A binder for this site had a mixed surface to match. Arginines, a lysine and glutamates lay among histidines, aromatic rings and leucines, spread over helices, strands and loops. Covering nonpolar side chains generally helps association, but burying a charge without a partner is costly, so the binder needed both kinds of chemistry in the right places.

The target was an RNase H type-1 domain-containing protein from Cellvibrionales: MVIRLIANGGCRRDEATGFLSKLGAWAYLLESGGNTSHSYGTALNTTDHKMELTAVIEGLKAIPTASHIQIMLNSEYVMNGATIWIYTWKRNNWRTSKHEAVPNKELWVTLEELISSHLRITWRLERNMHGNHRGYFVDRLCQLALKEVVSGMH

The starting design was an 86-residue minibinder: MPRVTLEEPVEIARREPVTDATLERLIRLLGEVFGEPGAARSVVEDARVESGGDPARFAELFERESRAFQTYMQAYDAREAALARR

A model of the two together, with the target as the first chain:
């Protein structure tokens, strides 16, 4: 059985001020046969890339047994990191060719450990999340998460 | 006005061969059920591709994916409604 994980995340832009908000959200949807589950969350002082990584991490954590998993996302950053860059990073002790720490190293180490704990991970880059019903829902969860935080501040 | 429910498009998927005309009809009906035309097209196209052209498999996938999406959106709508009461 192949489990589907659909994940996305990002930061809110402040429409009133025009400045990029440091408030971000992440969400995932899991599908296993006819069963589904989802979750979402927020973070302060974060970035789009951190939220994209967090969404995948939290989704993988929610799968209790080693499984075959297909991950659908629209993040080229996470896709490229997980499928290409991670092998070089591991070989180079998580440093770039210029001997600097890989950005978001701790999240990448966590993701690598989760990937290794499962039987097989395949990746699907979906450039149009809103054109896919699963991606549409995940994006709506992210927007709900942001609305909940903003509403709670009032 | 009567609400379109999943029963009609599900029965069509079970009964009719997988033709372009049937698929477009299913997209239209499912779009009315969801209130989300793009999601309806996505569900139908996913079921068609995954079924590999097998009508029994298409009907199974169509029903499963349609009900799953309806459940997803019901959860979202409930949470958004609760938030609006604040």
């Amino acid at each position: 059985m192949v489990i589907r994980l659909i994940a996305n995340g990002g930061c809110r832009r402040d429409e009133a001020t025009g400045f990029l908000s440091k408030l971000g959200a992440w969400a995932y949807l899991l599908e296993s046969g006819g069963n589904t589950s989802h979750s979402y969350g927020t973070a302060l002082n974060t970035t789009d890339h951190k939220m994209e990584l967090t969404a995948v991490i939290e989704g993988l954590k929610a799968i209790p047994t080693a499984s075959h998993i297909q991950i659908m996302l629209n993040s080229e950053y996470v896709m490229n990191g997980a499928t290409i860059w991670i092998y070089t990073w591991k070989r180079n002790n998580w440093r770039t060719s210029k001997h600097e720490a890989v950005p978001n190293k701790e999240l990448w180490v966590t993701l690598e450990e989760l990937i290794s704990s499962h039987l097989r991970i395949t990746w699907r880059l979906e450039r149009n999340m809103h054109g896919n019903h699963r991606g549409y829902f995940v994006d709506r969860l992210c927007q709900l998460a942001l609305k909940e935080v903003v509403s709670g501040m009032h | 006005m009567p609400r379109v429910t999943l029963e009609e498009p599900v029965e069509i998927a079970r009964r009719e061969p997988v033709t372009d005309a049937t698929l477009e009809r299913l997209i239209r009906l499912l779009g009315e059920v969801f209130g989300e035309p793009g999601a309806a097209r996505s569900v139908v196209e996913d079921a068609r591709v995954e079924s590999g052209g097998d009508p029994a498999r298409f009907a199974e996938l169509f029903e499963r994916e349609s009900r799953a999406f309806q459940t997803y959106m019901q959860a979202y709508d409930a949470r958004e409604a609760a938030l609006a009461r604040r």

All structures and binding effects described here were computed, and none was measured. The binder met the target through its third and fourth helices and a loop. Each round edited the best design so far, called the template, and was judged against it.

## Round 1: Phe69Leu/Ala75Asn

Here is what Phe69Leu/Ala75Asn did to the binder: it sharply lowered predicted affinity. In the fourth helix, Phe69 had rested against target His133 and Tyr136, while Ala75 only grazed target His38. The variant could not be placed reliably, so its contacts were unknown. Losing an aromatic ring and adding asparagine, a poor helix former, could both have mattered. The starting design remained the template.

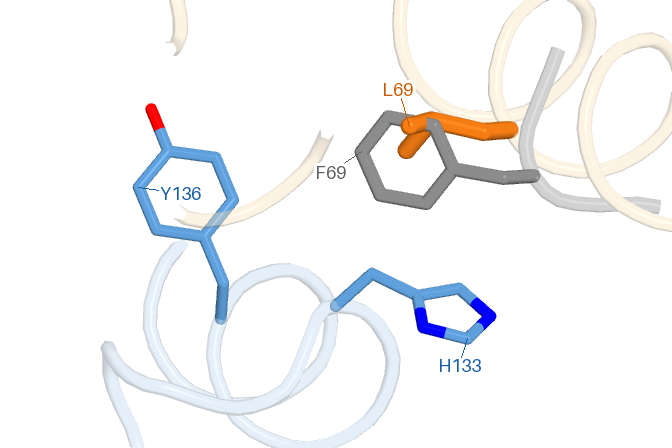
Phe69Leu beside target His133 and Tyr136, with the old side chain gray, the new one orange and target residues blue. In every panel, a dashed line is a polar contact in that particular model; only those that persist from model to model count as bonds in the text.

## Round 2: Glu36Asp/Arg64Pro

Put simply, Glu36Asp/Arg64Pro was predicted to make the binder stick far less tightly. Glu36, in the loop, had touched and hydrogen-bonded to target Tyr136, and Arg64 had lain against target Gly34. No dependable binding arrangement emerged. Aspartate has less reach than glutamate, and proline may have distorted the fourth helix, but the two effects could not be separated. Both edits were dropped.

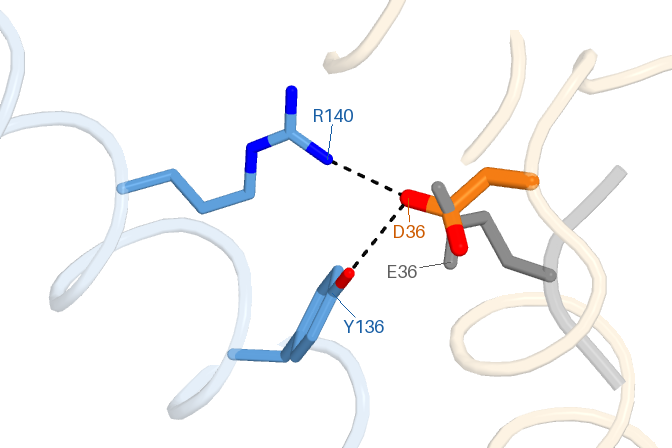
Glu36Asp with target Tyr136 and Arg140.

## Round 3: Phe69Leu

The computed verdict on Phe69Leu alone was reduced binding. Leucine lost the contact with target Tyr136 and only brushed His133, suggesting that it could not replace the broad, flat ring. Elsewhere, binder Glu36 gained a salt bridge to target Arg140, but binder Asp46 and Glu50 lost theirs to Arg134 and Arg4. The decline was milder than in round 1, implying that Ala75Asn had added harm there. The template kept Phe69.

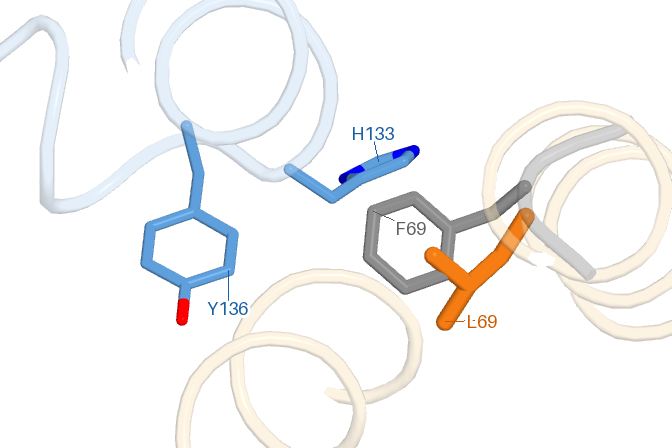
Phe69Leu with target His133 and Tyr136.

## Round 4: Glu80Pro

Per the model, binding after Glu80Pro moved steeply downward. Glu80, late in the fourth helix, had formed a salt bridge with target Lys147, and the variant's position on the target was uncertain. Proline removes both the charge and a backbone hydrogen-bond donor, so a lost ion pair, a disturbed helix or both could have been responsible. Glu80 stayed.

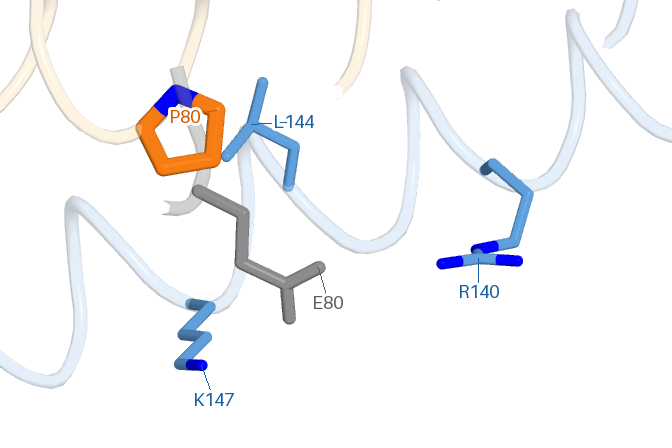
Glu80Pro with target Arg140, Leu144 and Lys147.

## Round 5: Arg64Ala/Phe69Val

Arg64Ala/Phe69Val greatly lowered predicted affinity. Both edits shortened fourth-helix side chains, one that had met target Gly34 and one that had met His133 and Tyr136. The model found no trustworthy complex. A cost from the small, branched valine would agree with round 3, although the alanine's share was unknown. The template was unchanged.

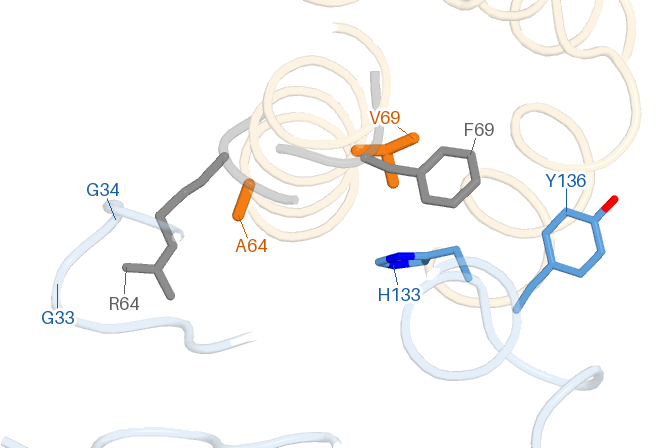
Arg64Ala/Phe69Val with target Gly33, Gly34, His133 and Tyr136.

## Round 6: Met73Leu/Leu83Trp

Met73Leu/Leu83Trp was expected to make the binder hold on much less tightly. Along the fourth helix, Met73 had leaned on target Tyr136, and Leu83 on Lys147 and Glu148. The variant had no clear docking position. Both replacements were hydrophobic, so shape may have been the difficulty, since leucine is less pliable than methionine and tryptophan far bulkier than leucine. Neither was kept.

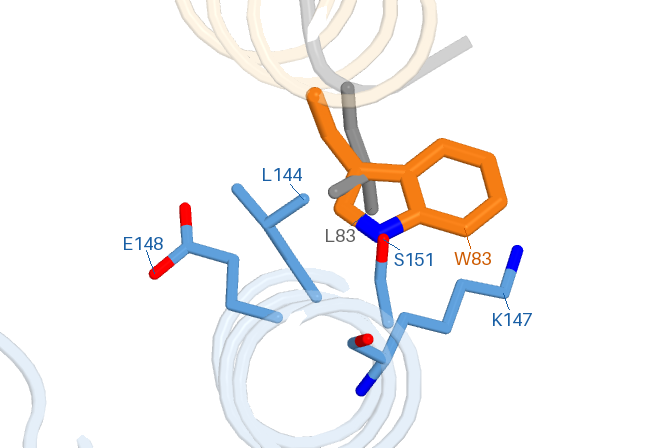
Leu83Trp, laid onto the earlier design's pose, with target Leu144, Lys147, Glu148 and Ser151.

## Round 7: Ala39Arg/Glu50Met

The predicted verdict on Ala39Arg/Glu50Met, both in the third helix, was weaker binding. Arg39 kept alanine's contact with target His133, reached Tyr136 and hydrogen-bonded to the backbone of His130. Met50, however, made no lasting contact where glutamate had paired with target Arg4. Trading an acid for a base probably suited this arginine-bearing surface poorly, though neither edit was tested alone. Both were discarded.

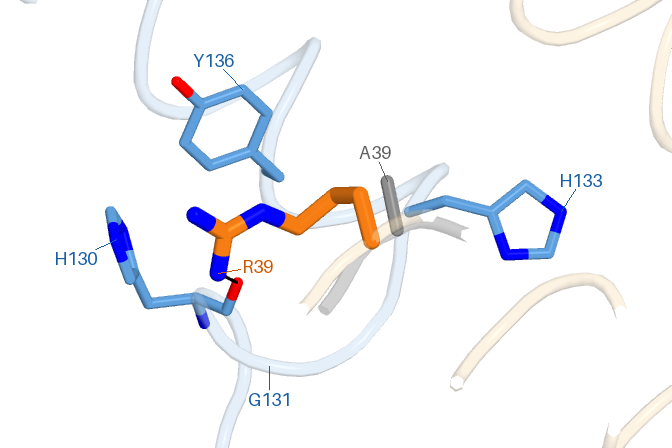
Ala39Arg with target His130, Gly131, His133 and Tyr136.

## Round 8: Val43Leu/Tyr76Arg

Modelled binding after Val43Leu/Tyr76Arg fell a long way. Val43, in the third helix, had touched target His133. Tyr76, in the fourth, had covered target Arg140 and Leu144 and hydrogen-bonded to Arg140. The new contacts could not be established, but replacing that ring with a positive charge beside Arg140 was a plausible source of repulsion. The template stood.

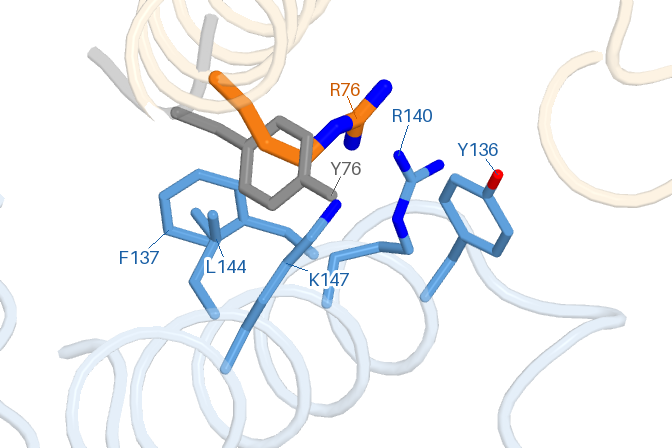
Tyr76Arg with target Tyr136, Phe137, Arg140, Leu144 and Lys147.

## Round 9: Ser42Asn/Tyr72Arg

Here is what Ser42Asn/Tyr72Arg did: it cut predicted affinity severely. Ser42, in the third helix, had nestled against target Asn132 and His133, hydrogen-bonding to the histidine's backbone and side chain. Tyr72, in the fourth, had contacted target Leu29, Thr36 and Phe137 and hydrogen-bonded to Glu31. No credible complex was obtained. Arginine may have fitted that largely nonpolar patch badly, and asparagine may have upset the serine's bonds. Neither edit survived.

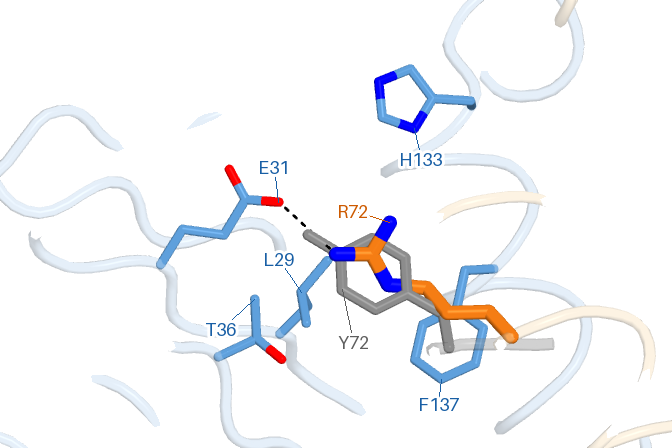
Tyr72Arg with target Leu29, Glu31, Thr36, His133 and Phe137.

## Round 10: Ser42Arg/Glu50Arg

Put simply, Ser42Arg/Glu50Arg left the binder far less sticky in the prediction. It placed a long cation where serine had fitted against target His133, and reversed the charge that had paired with target Arg4. The variant's placement was unresolved, but crowding and repulsion were both reasonable explanations. The template was retained.

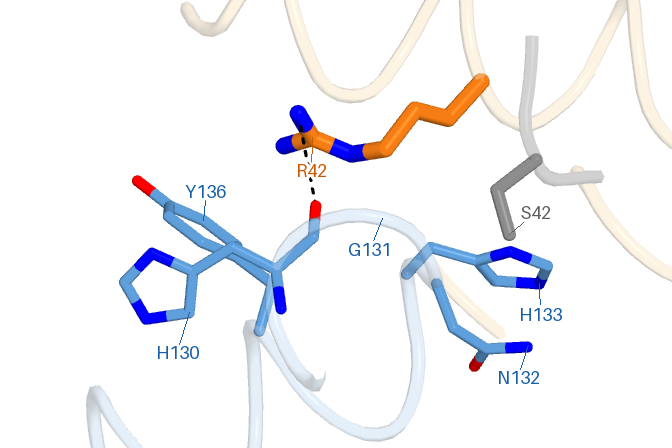
Ser42Arg with target His130, Gly131, Asn132, His133 and Tyr136.

## Round 11: Ser42Ala/Phe69Met

The model's verdict on Ser42Ala/Phe69Met was greatly reduced binding. Both original residues had engaged target His133, from different helices. Alanine lacks serine's hydroxyl and methionine lacks phenylalanine's ring, so the pair may have loosened the hold on that histidine from both sides. With no reliable structure, this remained an inference. Both edits were set aside.

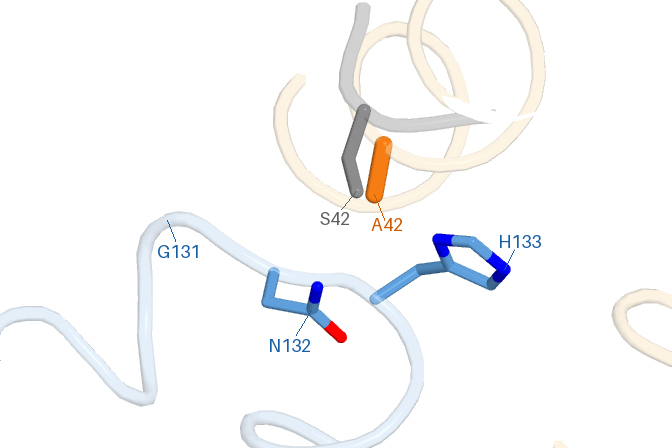
Ser42Ala, laid onto the earlier design's pose, with target Gly131, Asn132 and His133.

## Round 12: Asp46Glu

Per the model, binding after Asp46Glu moved strongly upward. In the third helix, Asp46 had touched target His133 and formed a salt bridge with Arg134. Glu46 gave up the histidine contact but bridged to both Arg134 and Arg4, while binder Met73 gained contact with target Phe137. One extra methylene apparently let the same charge reach both arginines, and glutamate also suits helices better than aspartate. This variant became the template.

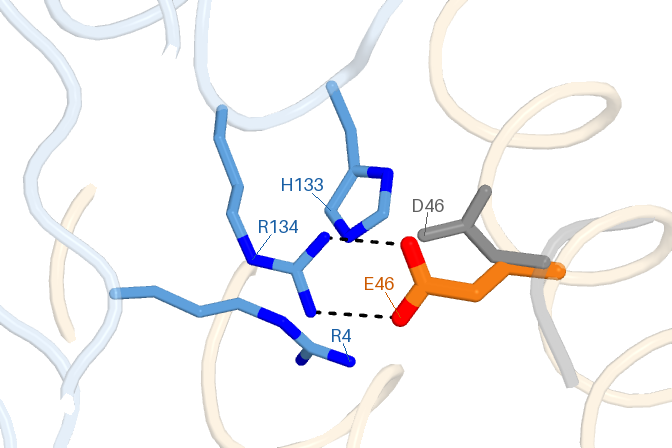
Asp46Glu with target Arg4, His133 and Arg134.

## Round 13: Glu46Val

Glu46Val lowered predicted affinity by a wide margin. Valine touched target His133 but could not form salt bridges with Arg4 or Arg134, and binder Met73 lost its contact with target Phe137. Together, aspartate, glutamate and valine suggested that this position needed both negative charge and reach. Glu46 was kept.

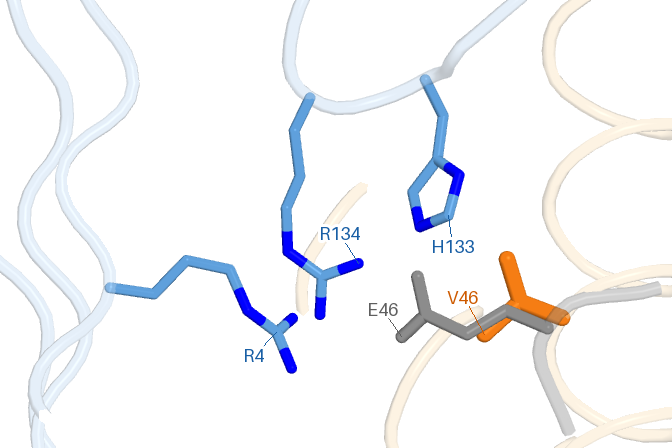
Glu46Val with target Arg4, His133 and Arg134.

## Round 14: Phe69Asn

Phe69Asn was predicted to make the binder stick less tightly. Asparagine still met target His133 but no longer reached Tyr136. Binder Met73 also came away from target Tyr136 and Phe137, and binder Ala39 from His133. As with leucine, a smaller side chain seemed unable to support the packing around these target rings. Phe69 remained.

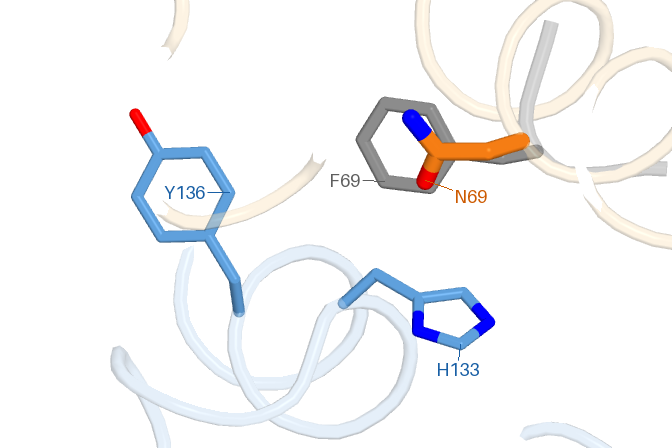
Phe69Asn with target His133 and Tyr136.

## Round 15: Ala39Tyr

The computed verdict on Ala39Tyr was much weaker binding. Tyrosine added contact with target Tyr136 to alanine's contact with His133. However, binder Glu46 lost its salt bridge to target Arg4, Glu36 its packing against Tyr136, and Met73 its contact with Phe137. The bulky ring probably gained local contact by displacing more useful interactions. The template kept alanine.

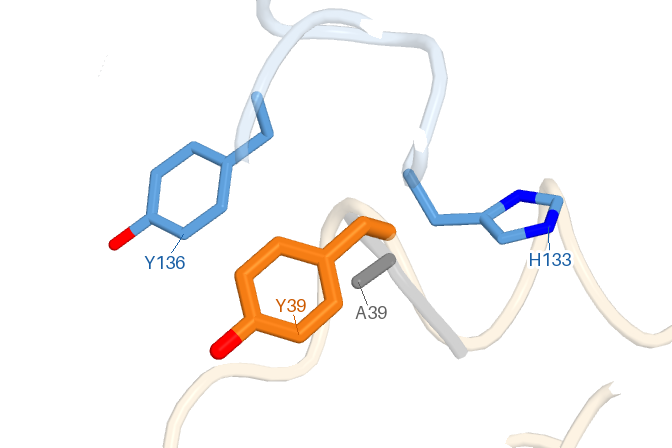
Ala39Tyr with target His133 and Tyr136.

## Round 16: Val43Met

Per the model, binding after Val43Met moved neither clearly up nor down. Methionine lay against target His133 just as valine had, and its extra length found no new partner. This tolerance made Tyr76Arg the likelier cause of the round 8 decline, although leucine at 43 was never tested alone. Val43 stayed.

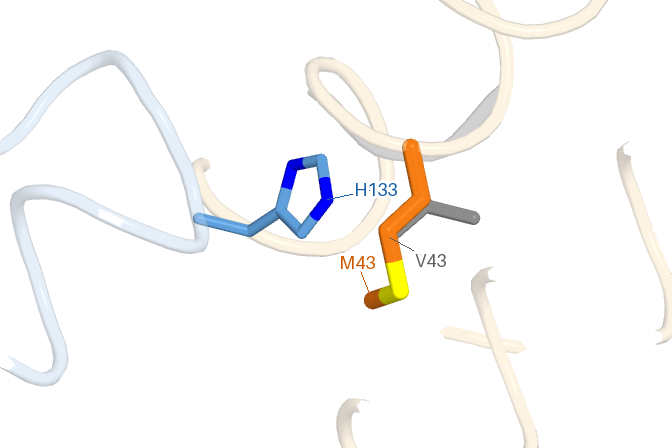
Val43Met with target His133.

## Round 17: Ala68Ile/Tyr72Leu

Here is what Ala68Ile/Tyr72Leu did to the binder: it raised predicted affinity. Ala68 had made no stable contact, whereas Ile68 reached target Gly34. One helical turn along, Leu72 kept tyrosine's contacts with target Leu29 and Phe137 but lost Thr36, and binder Met73 slipped off Phe137. Redistributing nonpolar bulk may have fitted the fourth helix better against the target's strand and loop, but neither edit could be credited alone. Both entered the template.

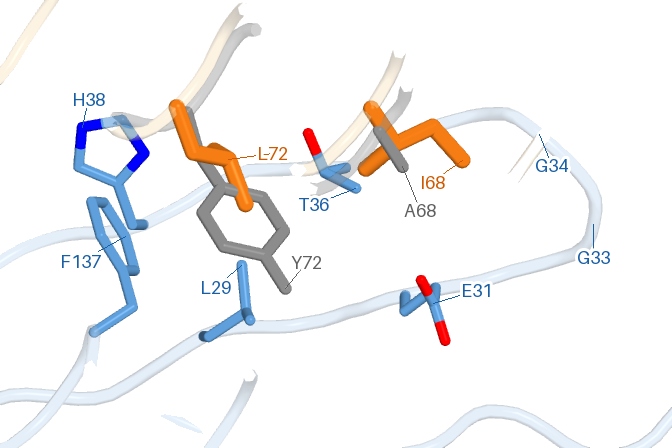
Ala68Ile/Tyr72Leu with target Leu29, Glu31, Gly33, Gly34, Thr36, His38 and Phe137.

## Round 18: Ala39Pro/Ser42Asp

Put simply, Ala39Pro/Ser42Asp was predicted to leave the binder sticking about as before. Pro39 touched target Tyr136 as well as His133. Asp42 preserved the hydrogen bonds to His133 and contacted target Gly131 and Asn132. Proline was perhaps tolerated because it is compact and sat near the start of the third helix. The template did not change.

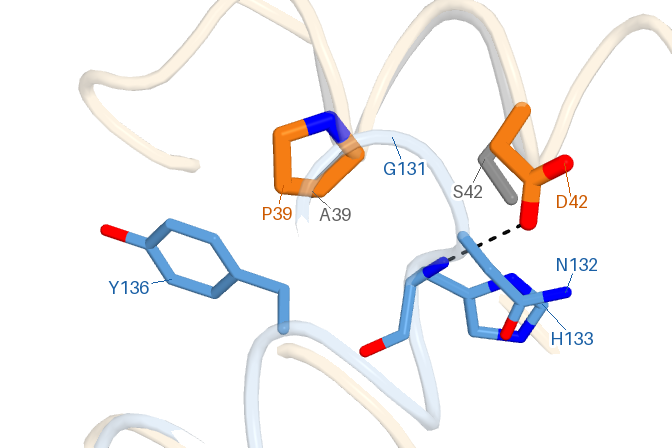
Ala39Pro/Ser42Asp with target Gly131, Asn132, His133 and Tyr136.

## Round 19: Ser42Asp

The modelled verdict on Ser42Asp alone was essentially unchanged binding. Aspartate touched target Asn132 and, like serine, hydrogen-bonded to the backbone and side chain of His133. Its oxygens apparently did the hydroxyl's job, with no evident benefit from the charge. Ser42 was retained.

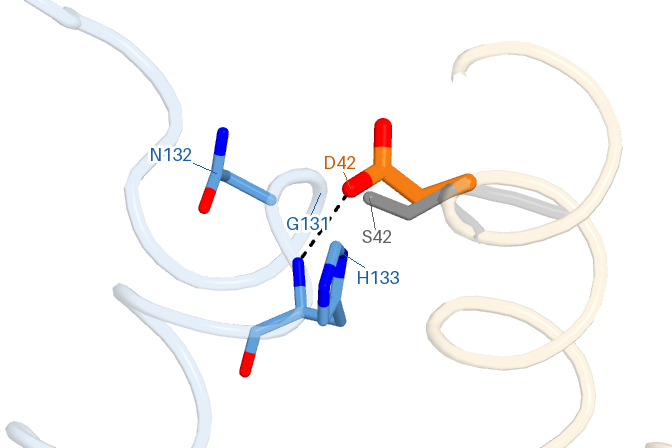
Ser42Asp with target Gly131, Asn132 and His133.

## The resulting design

The best design came from round 17 and carried Asp46Glu/Ala68Ile/Tyr72Leu. It had a confidently modelled interface and was predicted to bind far better than the start.

Its sequence was: MPRVTLEEPVEIARREPVTDATLERLIRLLGEVFGEPGAARSVVEEARVESGGDPARFAELFERESRIFQTLMQAYDAREAALARR

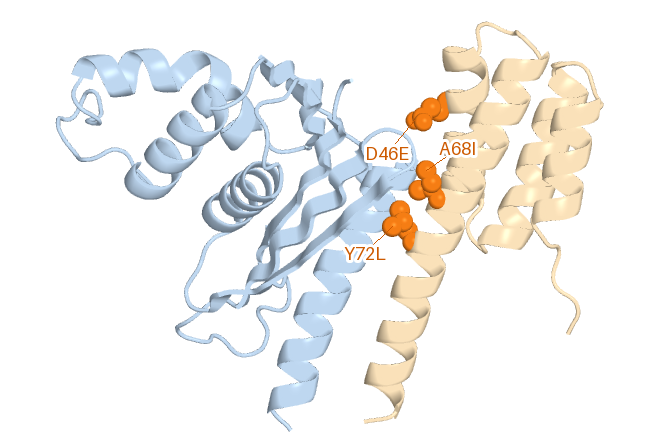
The whole final complex, with the target pale blue, the binder pale orange and side chains that differ from the start as orange spheres.

## What this target wanted

The predictions most clearly favored glutamate at binder position 46, long enough to pair with target Arg4 and Arg134, and phenylalanine at 69, against target His133 and Tyr136. They also favored nonpolar Ile68 and Leu72 as a pair, facing target Gly34, Leu29 and Phe137. Near target His133, serine or aspartate served at binder position 42, valine or methionine at 43, and a compact residue at 39.

Binder Glu50 and Glu80 supplied salt bridges to target Arg4 and Lys147, while Met73, Tyr76 and Leu83 lay along the target helix running through Tyr136, Arg140 and Lys147. Their individual importance was less certain, because their edits came in pairs or introduced proline.

The predictions argued against shortening or neutralizing the acid at 46, removing the ring at 69, adding bulk at 39 and placing proline in the fourth helix. More tentatively, they disfavored new positive charges facing the target's arginines or its nonpolar patch. Extra contact was not enough by itself, and the modelled gains came where the surrounding salt bridges and most of the packing survived.